Student: The binder covers a patch of helices, loops and a little strand on RutC family protein HI_1627 from Haemophilus influenzae, where leucines lie among glutamates and lysines. What suits that surface?

The target is: MTIQRILPSARLSEVSIHNNLAYFAGQVPELTIEQNAYEQTKEVLGLIDKLLAKIGSNKSNILTAQIFLADMKDYAQLNQAWDEWVDHVSPPSRATVEAKLADPHWKVEIVIIATC

The starting nanobody is: EVQLLESGGGEVQPGGSLRLSCAASGFDVDDYNMSWYRQAPGKQREWVSTITMIGGTQYAESVKGRFTISRDNAKNTLYLQMSSLRAEDTAVYYCAKLERIRGVGVFSEALVDYWGQGTLVTVKP

Co-folded model of the target and the binder:
Amino acid sequence: MTIQRILPSARLSEVSIHNNLAYFAGQVPELTIEQNAYEQTKEVLGLIDKLLAKIGSNKSNILTAQIFLADMKDYAQLNQAWDEWVDHVSPPSRATVEAKLADPHWKVEIVIIATC
Amino acid sequence: EVQLLESGGGEVQPGGSLRLSCAASGFDVDDYNMSWYRQAPGKQREWVSTITMIGGTQYAESVKGRFTISRDNAKNTLYLQMSSLRAEDTAVYYCAKLERIRGVGVFSEALVDYWGQGTLVTVKP
Repeated sequence: MTIQRILPSARLSEVSIHNNLAYFAGQVPELTIEQNAYEQTKEVLGLIDKLLAKIGSNKSNILTAQIFLADMKDYAQLNQAWDEWVDHVSPPSRATVEAKLADPHWKVEIVIIATC
Repeated sequence: EVQLLESGGGEVQPGGSLRLSCAASGFDVDDYNMSWYRQAPGKQREWVSTITMIGGTQYAESVKGRFTISRDNAKNTLYLQMSSLRAEDTAVYYCAKLERIRGVGVFSEALVDYWGQGTLVTVKP
């Protein structure tokens, strides 16, 4: 019944695990902040893959992905990076909405829940 | 306990090369963004380079093309390969372990969780 905290910091944990469900902190670009939504999405998906591997999971075990775009005009670039990355046999549930993000350079933020 | 131990500093002629090492303990270097900073005598400490937890790299404009950041996960060690050294590269070089704080740029000292003690690089004029 204990919640496991993965890579905790003062403000958040990168992943919280309870009952074999992993709840991820929202992932955002760090290096590609001057690049387009395709490059930013690739970085965000790479961060997700790294955190999945750290908890012994993988992209096929993602249950849901909530995607926030700063501008819906970037939907095609988001999907280009997503379609190159996603497990087409076991794709997650997904929702994409427009939202003002906490940093004006971020074009994308992704929150996932996965089994582990 | 987190420790960062830099080594590899020394004196070098202009145009020379050095490799700095930062041996980490108490955490895995590939779980965090890691940076090099430097401080020249009488100046503010400045960002040099960052390697992210997924292997992306970025460099200050003044060192781009001359310096390469890398890590060896098996040795839990961060490196800075410096080449084409110039007098203005003379500084104490610090290894830094970063936190991931959303809304703060990856070049900000506000992200630094732990500092190493530094290693001196002197490029003769």

Tutor: All structures and binding changes here are computed from modelled interfaces, not measured. Numbering is sequential along each chain, without an antibody scheme. Each step mutates the running best, initially this starting design.

Student: What does R100W in CDR3 do?

Tutor: It comes out far behind in the prediction. The arginine forms salt bridges with target E14 and E30 and a hydrogen bond to Q27. Tryptophan instead lies against target L7, E14 and L51, which apparently cannot make up for the lost charge pairing. R100 stays.

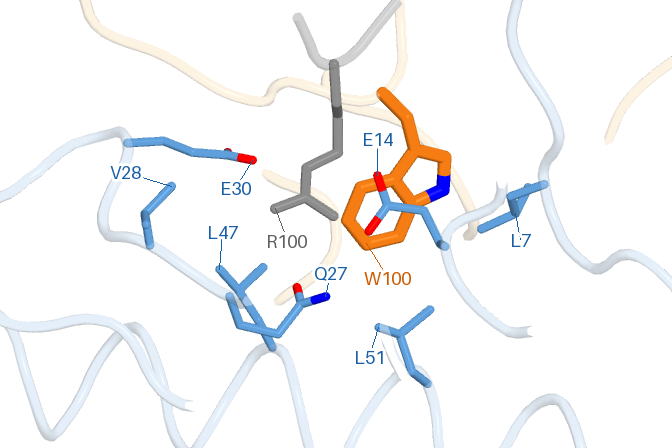
R100W is shown with the old side chain in gray, the new one in orange, and target residues including E14, Q27 and E30 in blue. These views use one predicted model apiece and draw its polar contacts as dashes; only those that persist from model to model count as bonds in the text.

Student: And Y32V in CDR1?

Tutor: It is predicted to be harmless, with no gain to carry forward. Tyrosine touches target L7, whereas valine finds no lasting partner, so that contact seems dispensable.

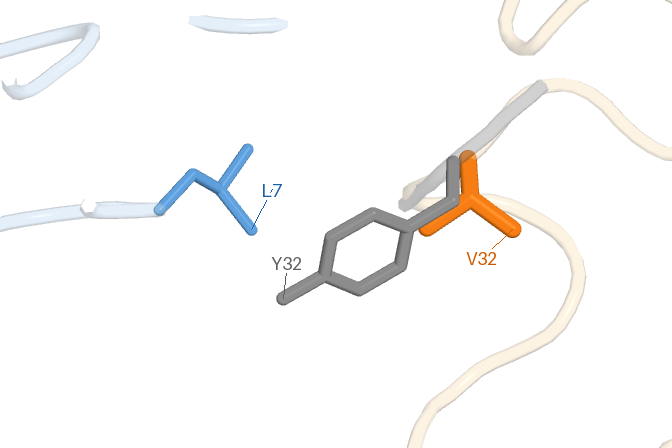
Y32V is shown beside target L7.

Student: What about its neighbour, D31I?

Tutor: Computed binding goes down sharply. Isoleucine still touches target L7 and K54 but lacks aspartate's salt bridge to K54, and backbone hydrogen bonds from binder D30 and M53 to target K50 disappear. Binder D28 picks up a bridge to K54, seemingly a poor substitute. D31 stays.

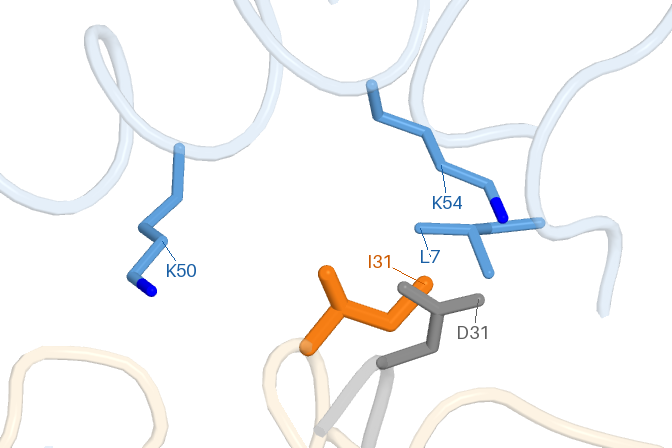
D31I is shown with target L7, K50 and K54.

Student: How does V106K in CDR3 fare?

Tutor: The prediction is about level, so valine remains. It rests against target E30, while lysine reaches L31 and I33 instead, forming no salt bridge despite the glutamate nearby.

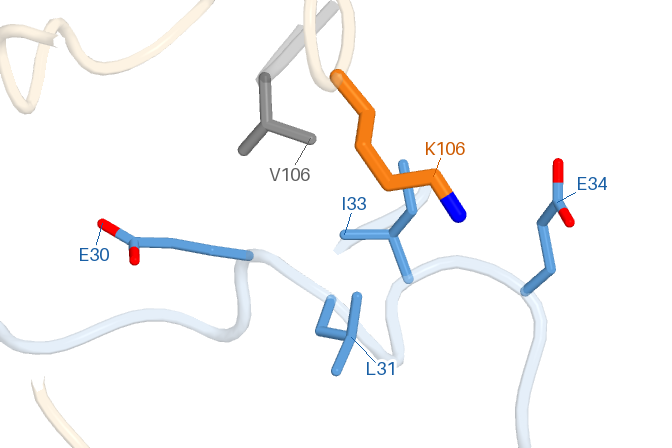
V106K appears with target E30, L31 and I33.

Student: What happens with I54A in CDR2?

Tutor: Computed binding hardly moves, and the running best stands. Isoleucine spans target E43, G46, L47 and K50 along a helix; alanine keeps only L47. A new hydrogen bond from binder Q58 to the backbone of target L31 may compensate.

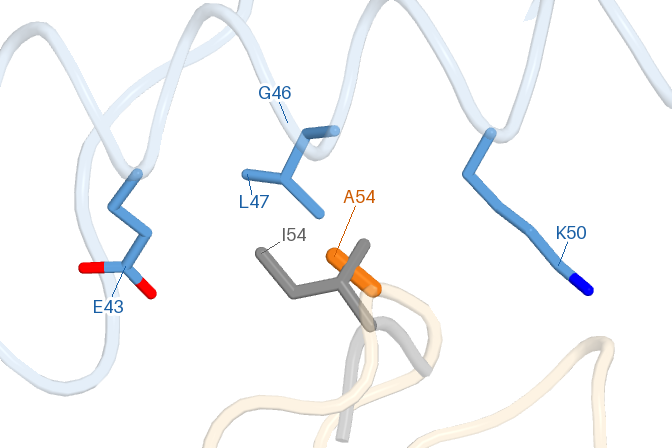
I54A is shown with target E43, G46, L47 and K50.

Student: And N33Y in CDR1?

Tutor: That is predicted to be very harmful. Asparagine donates a hydrogen bond to target E30, while tyrosine merely leans against it. Binder D30 and M53 also lose their backbone hydrogen bonds to target K50, suggesting that the ring disturbs the surrounding fit. N33 stays.

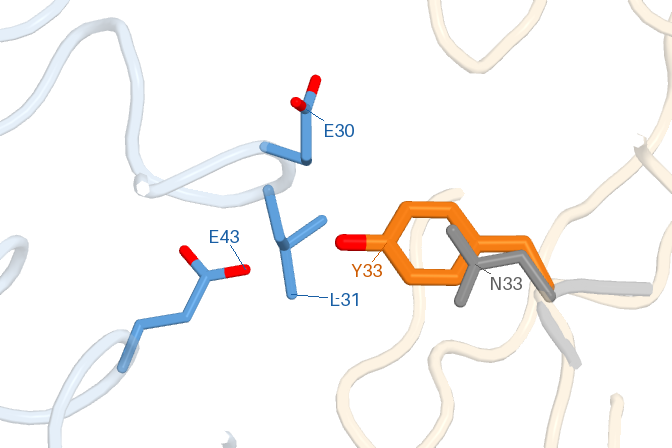
N33Y appears with target E30, L31 and E43.

Student: What does V106I do?

Tutor: It comes out ahead in the prediction and becomes the running best. Isoleucine keeps valine's contact with target E30 and adds L31. Lysine reaches L31 but gives up E30, so the benefit may lie in covering both with a nonpolar side chain.

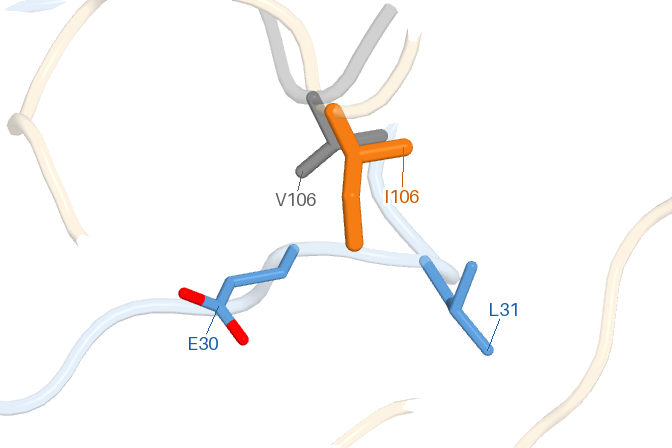
V106I is shown with target E30 and L31.

Student: On that design, what about R100Y?

Tutor: Computed binding goes down steeply, so arginine stays. The modelled placement is too uncertain to describe tyrosine's contacts. Losing the positive charge between target E14 and E30 is a plausible cause, as with tryptophan.

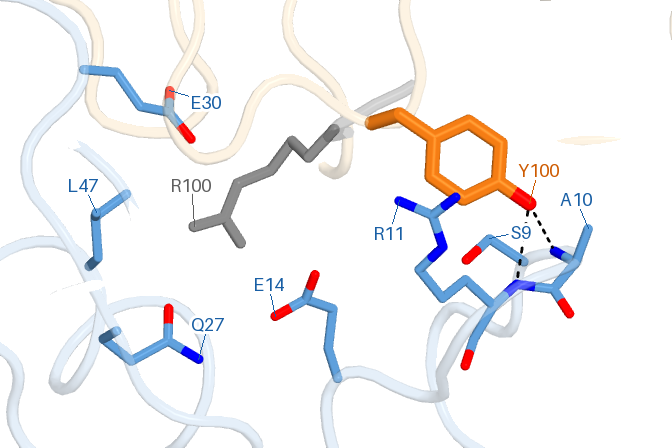
R100Y appears with target residues including E14, Q27 and E30.

Student: And A110L, further along CDR3?

Tutor: It is predicted to make little difference and is not kept. Neither alanine nor leucine engages the target steadily, so the extra nonpolar surface presumably goes unused.

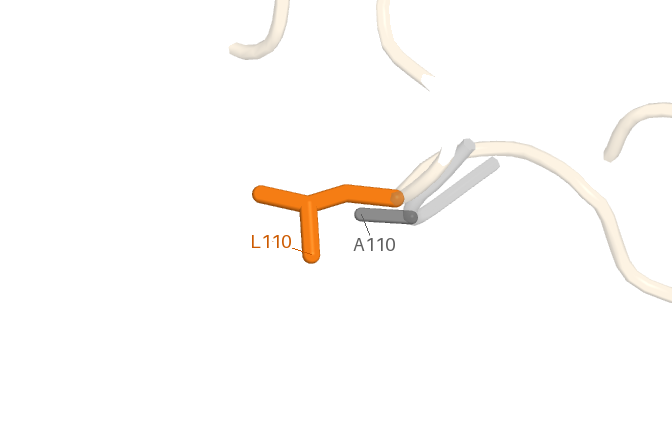
A110L is shown with no target residue close enough to draw.

Student: How does I54T compare?

Tutor: It comes out behind in the prediction, and I54 stays. Threonine keeps only target L47, just as the harmless alanine does on the earlier design, so lost contacts alone don't explain this. Perhaps its hydroxyl is costly to bury beside a leucine.

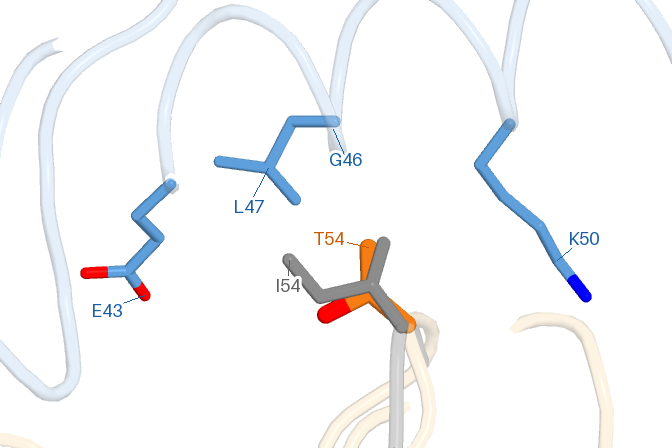
I54T is shown with target E43, G46, L47 and K50.

Student: What about V29F, G56L and F107E together, one in each CDR?

Tutor: Computed binding goes up slightly, and all three enter the running best. Glycine only grazes target L31, whereas leucine settles against L31 and E43. Binder positions 29 and 107 have no stable contact before or after. Elsewhere, binder D28 gains a salt bridge to target K54, while binder Y32 leaves target L7. The leucine is a tempting explanation, but this step cannot separate the three.

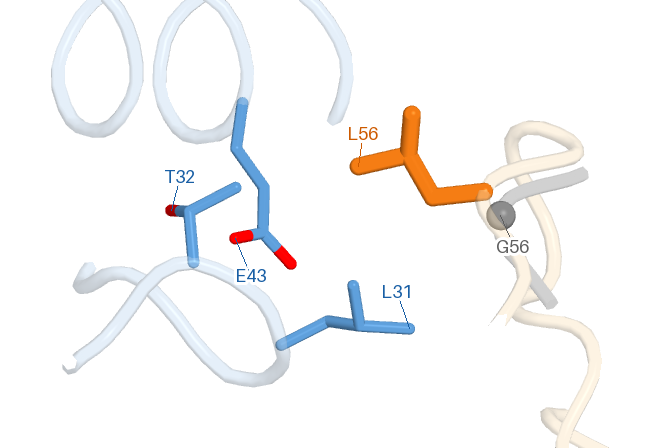
G56L appears with target L31, T32 and E43.

Student: And Q58K in CDR2, with I101L and E107S in CDR3?

Tutor: Together they are predicted to be harmless, and the running best is unchanged. Lysine touches target L31 as glutamine does, and the other two positions have no steady partner either way. Small opposing effects could be cancelling.

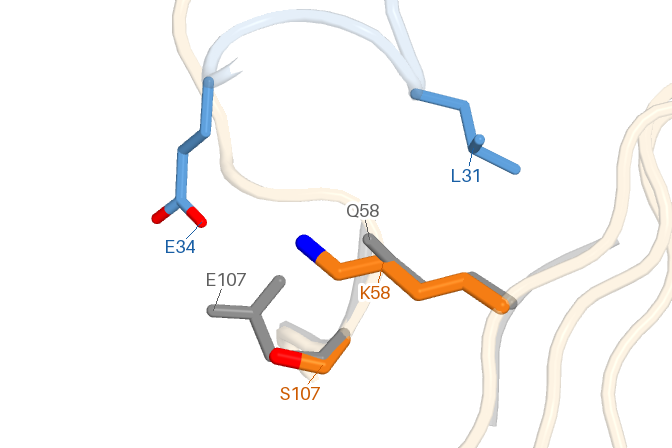
Q58K and E107S are shown with target L31 and E34.

Student: What comes of L56Y, R100K and G103Y?

Tutor: The set comes out far behind in the prediction and is dropped. Lysine preserves arginine's salt bridges and hydrogen bond but loses its close fit against target E30. Binder Y56 adds target T32. In CDR3, Y103 presses against target A102 and W106, where glycine only brushes D103 and W106. Meanwhile, binder M53 and I54 lose some contact with the target helix. The bulky rings may shift the fit, but no single mutation can be blamed.

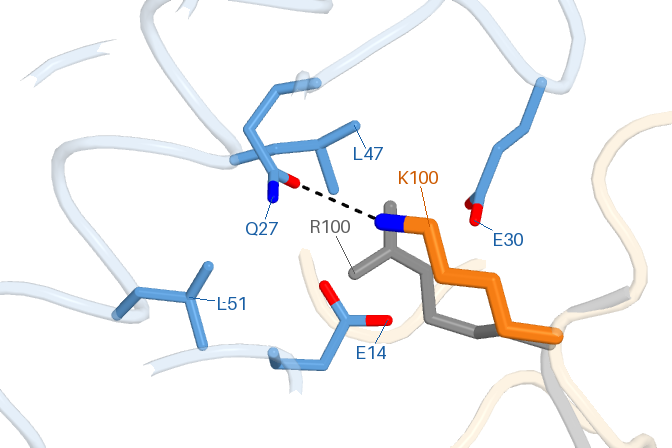
R100K appears with target residues including E14, Q27 and E30.

Student: How about I101L and E107S with A110I?

Tutor: Computed binding goes down a little, so none is kept. These CDR3 positions make no lasting contact, old or new. Binder R100 loses its close fit against target E30, but that also happens in the harmless set with Q58K, so the contacts leave this unexplained.

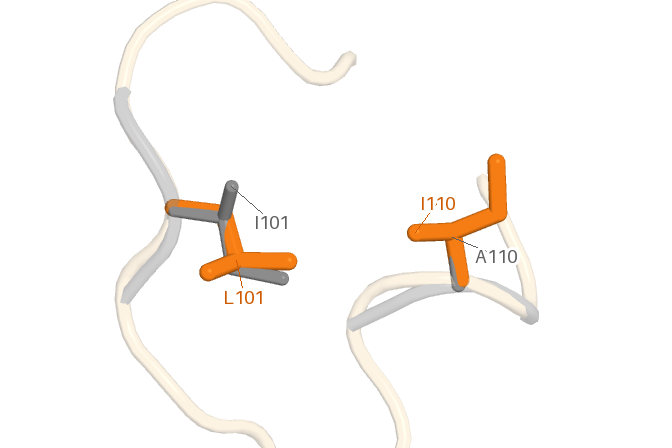
I101L and A110I are shown with no target residue close enough to draw.

Student: What does D28W in CDR1 do?

Tutor: It is predicted to be mildly harmful, and D28 stays. Tryptophan only skims target K54, with which aspartate forms a salt bridge. That loss probably contributes, as may binder M53 leaving target L47 and binder L56 leaving target L31.

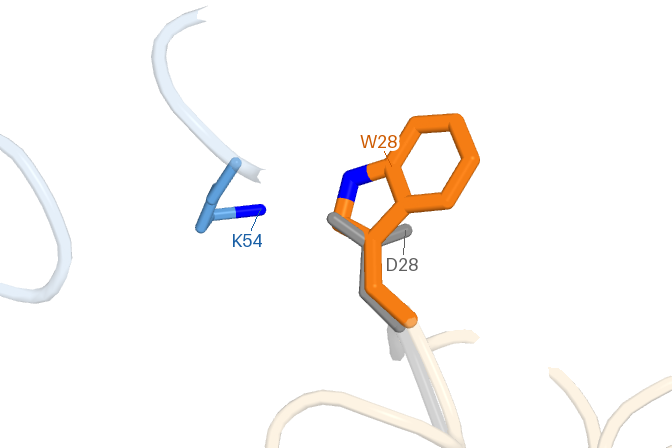
D28W is shown beside target K54.

Student: And L56H?

Tutor: It falls far behind in the prediction, so leucine stays. Histidine keeps target E43 but loses L31, and binder M53 and I54 lose target L47 and E43 respectively. A flat, polar ring seems to suit this spot poorly. Those two helix contacts also vanish in the set containing L56Y.

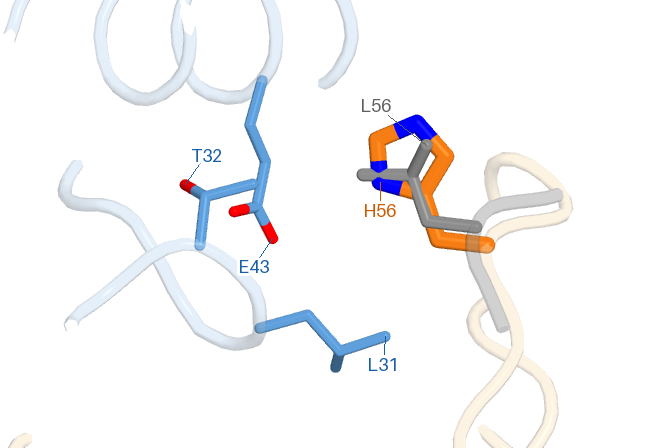
L56H appears with target L31, T32 and E43.

Student: What about Q58K alone?

Tutor: It is predicted to be slightly helpful and joins the running best. Both side chains touch target L31, so the contacts don't explain the gain. Lysine may be attracted to nearby target E34, though no salt bridge appears. Its earlier companions, I101L and E107S, may offset this small benefit.

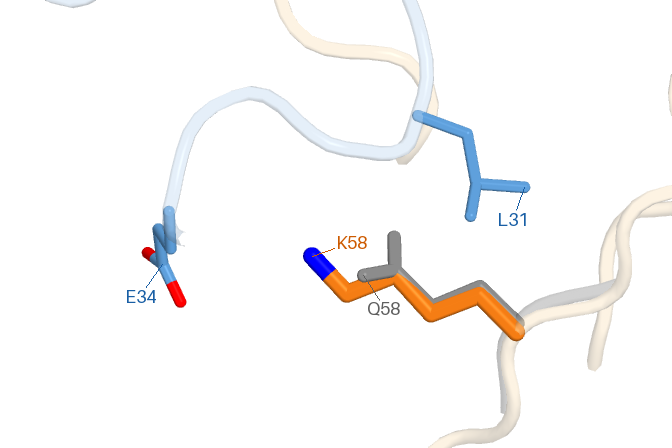
Q58K is shown with target L31 and E34.

Student: Which variant ranks highest overall?

Tutor: The one carrying V29F, G56L, Q58K, V106I and F107E. It comes out far ahead of the start in the prediction, with a confidently modelled interface.

Its sequence is: EVQLLESGGGEVQPGGSLRLSCAASGFDFDDYNMSWYRQAPGKQREWVSTITMIGLTKYAESVKGRFTISRDNAKNTLYLQMSSLRAEDTAVYYCAKLERIRGVGIESEALVDYWGQGTLVTVKP

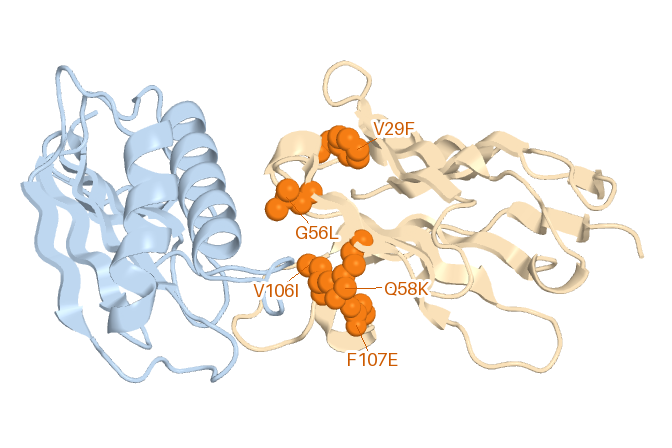
The whole final complex is shown with the target pale blue, the binder pale orange, and side chains that differ from the start as orange spheres.

Student: So what does this target want from a binder?

Tutor: The predictions favor matched charges around nonpolar contacts. In CDR1, that means acidic D28, D30 and D31 facing target K50 and K54, and a small hydrogen bond donor, N33, for target E30. In CDR3, they favor R100 bridging target E14 and E30. Binder R102 also pairs with target E14 and lies against L12 and W106, though no step tests it.

In CDR2, the favored design lays nonpolar M53 and I54 along the target helix at L47, and gathers T52, L56 and K58 around target L31. Isoleucine is favored at binder position 106, although its contacts are not evident in the final model.

The predictions argue against aromatic replacements at binder positions 33 and 100, histidine at 56, threonine at 54, and losing the acid at 31 or, less seriously, 28. Adding bulk at 110, away from the target, brings no predicted gain.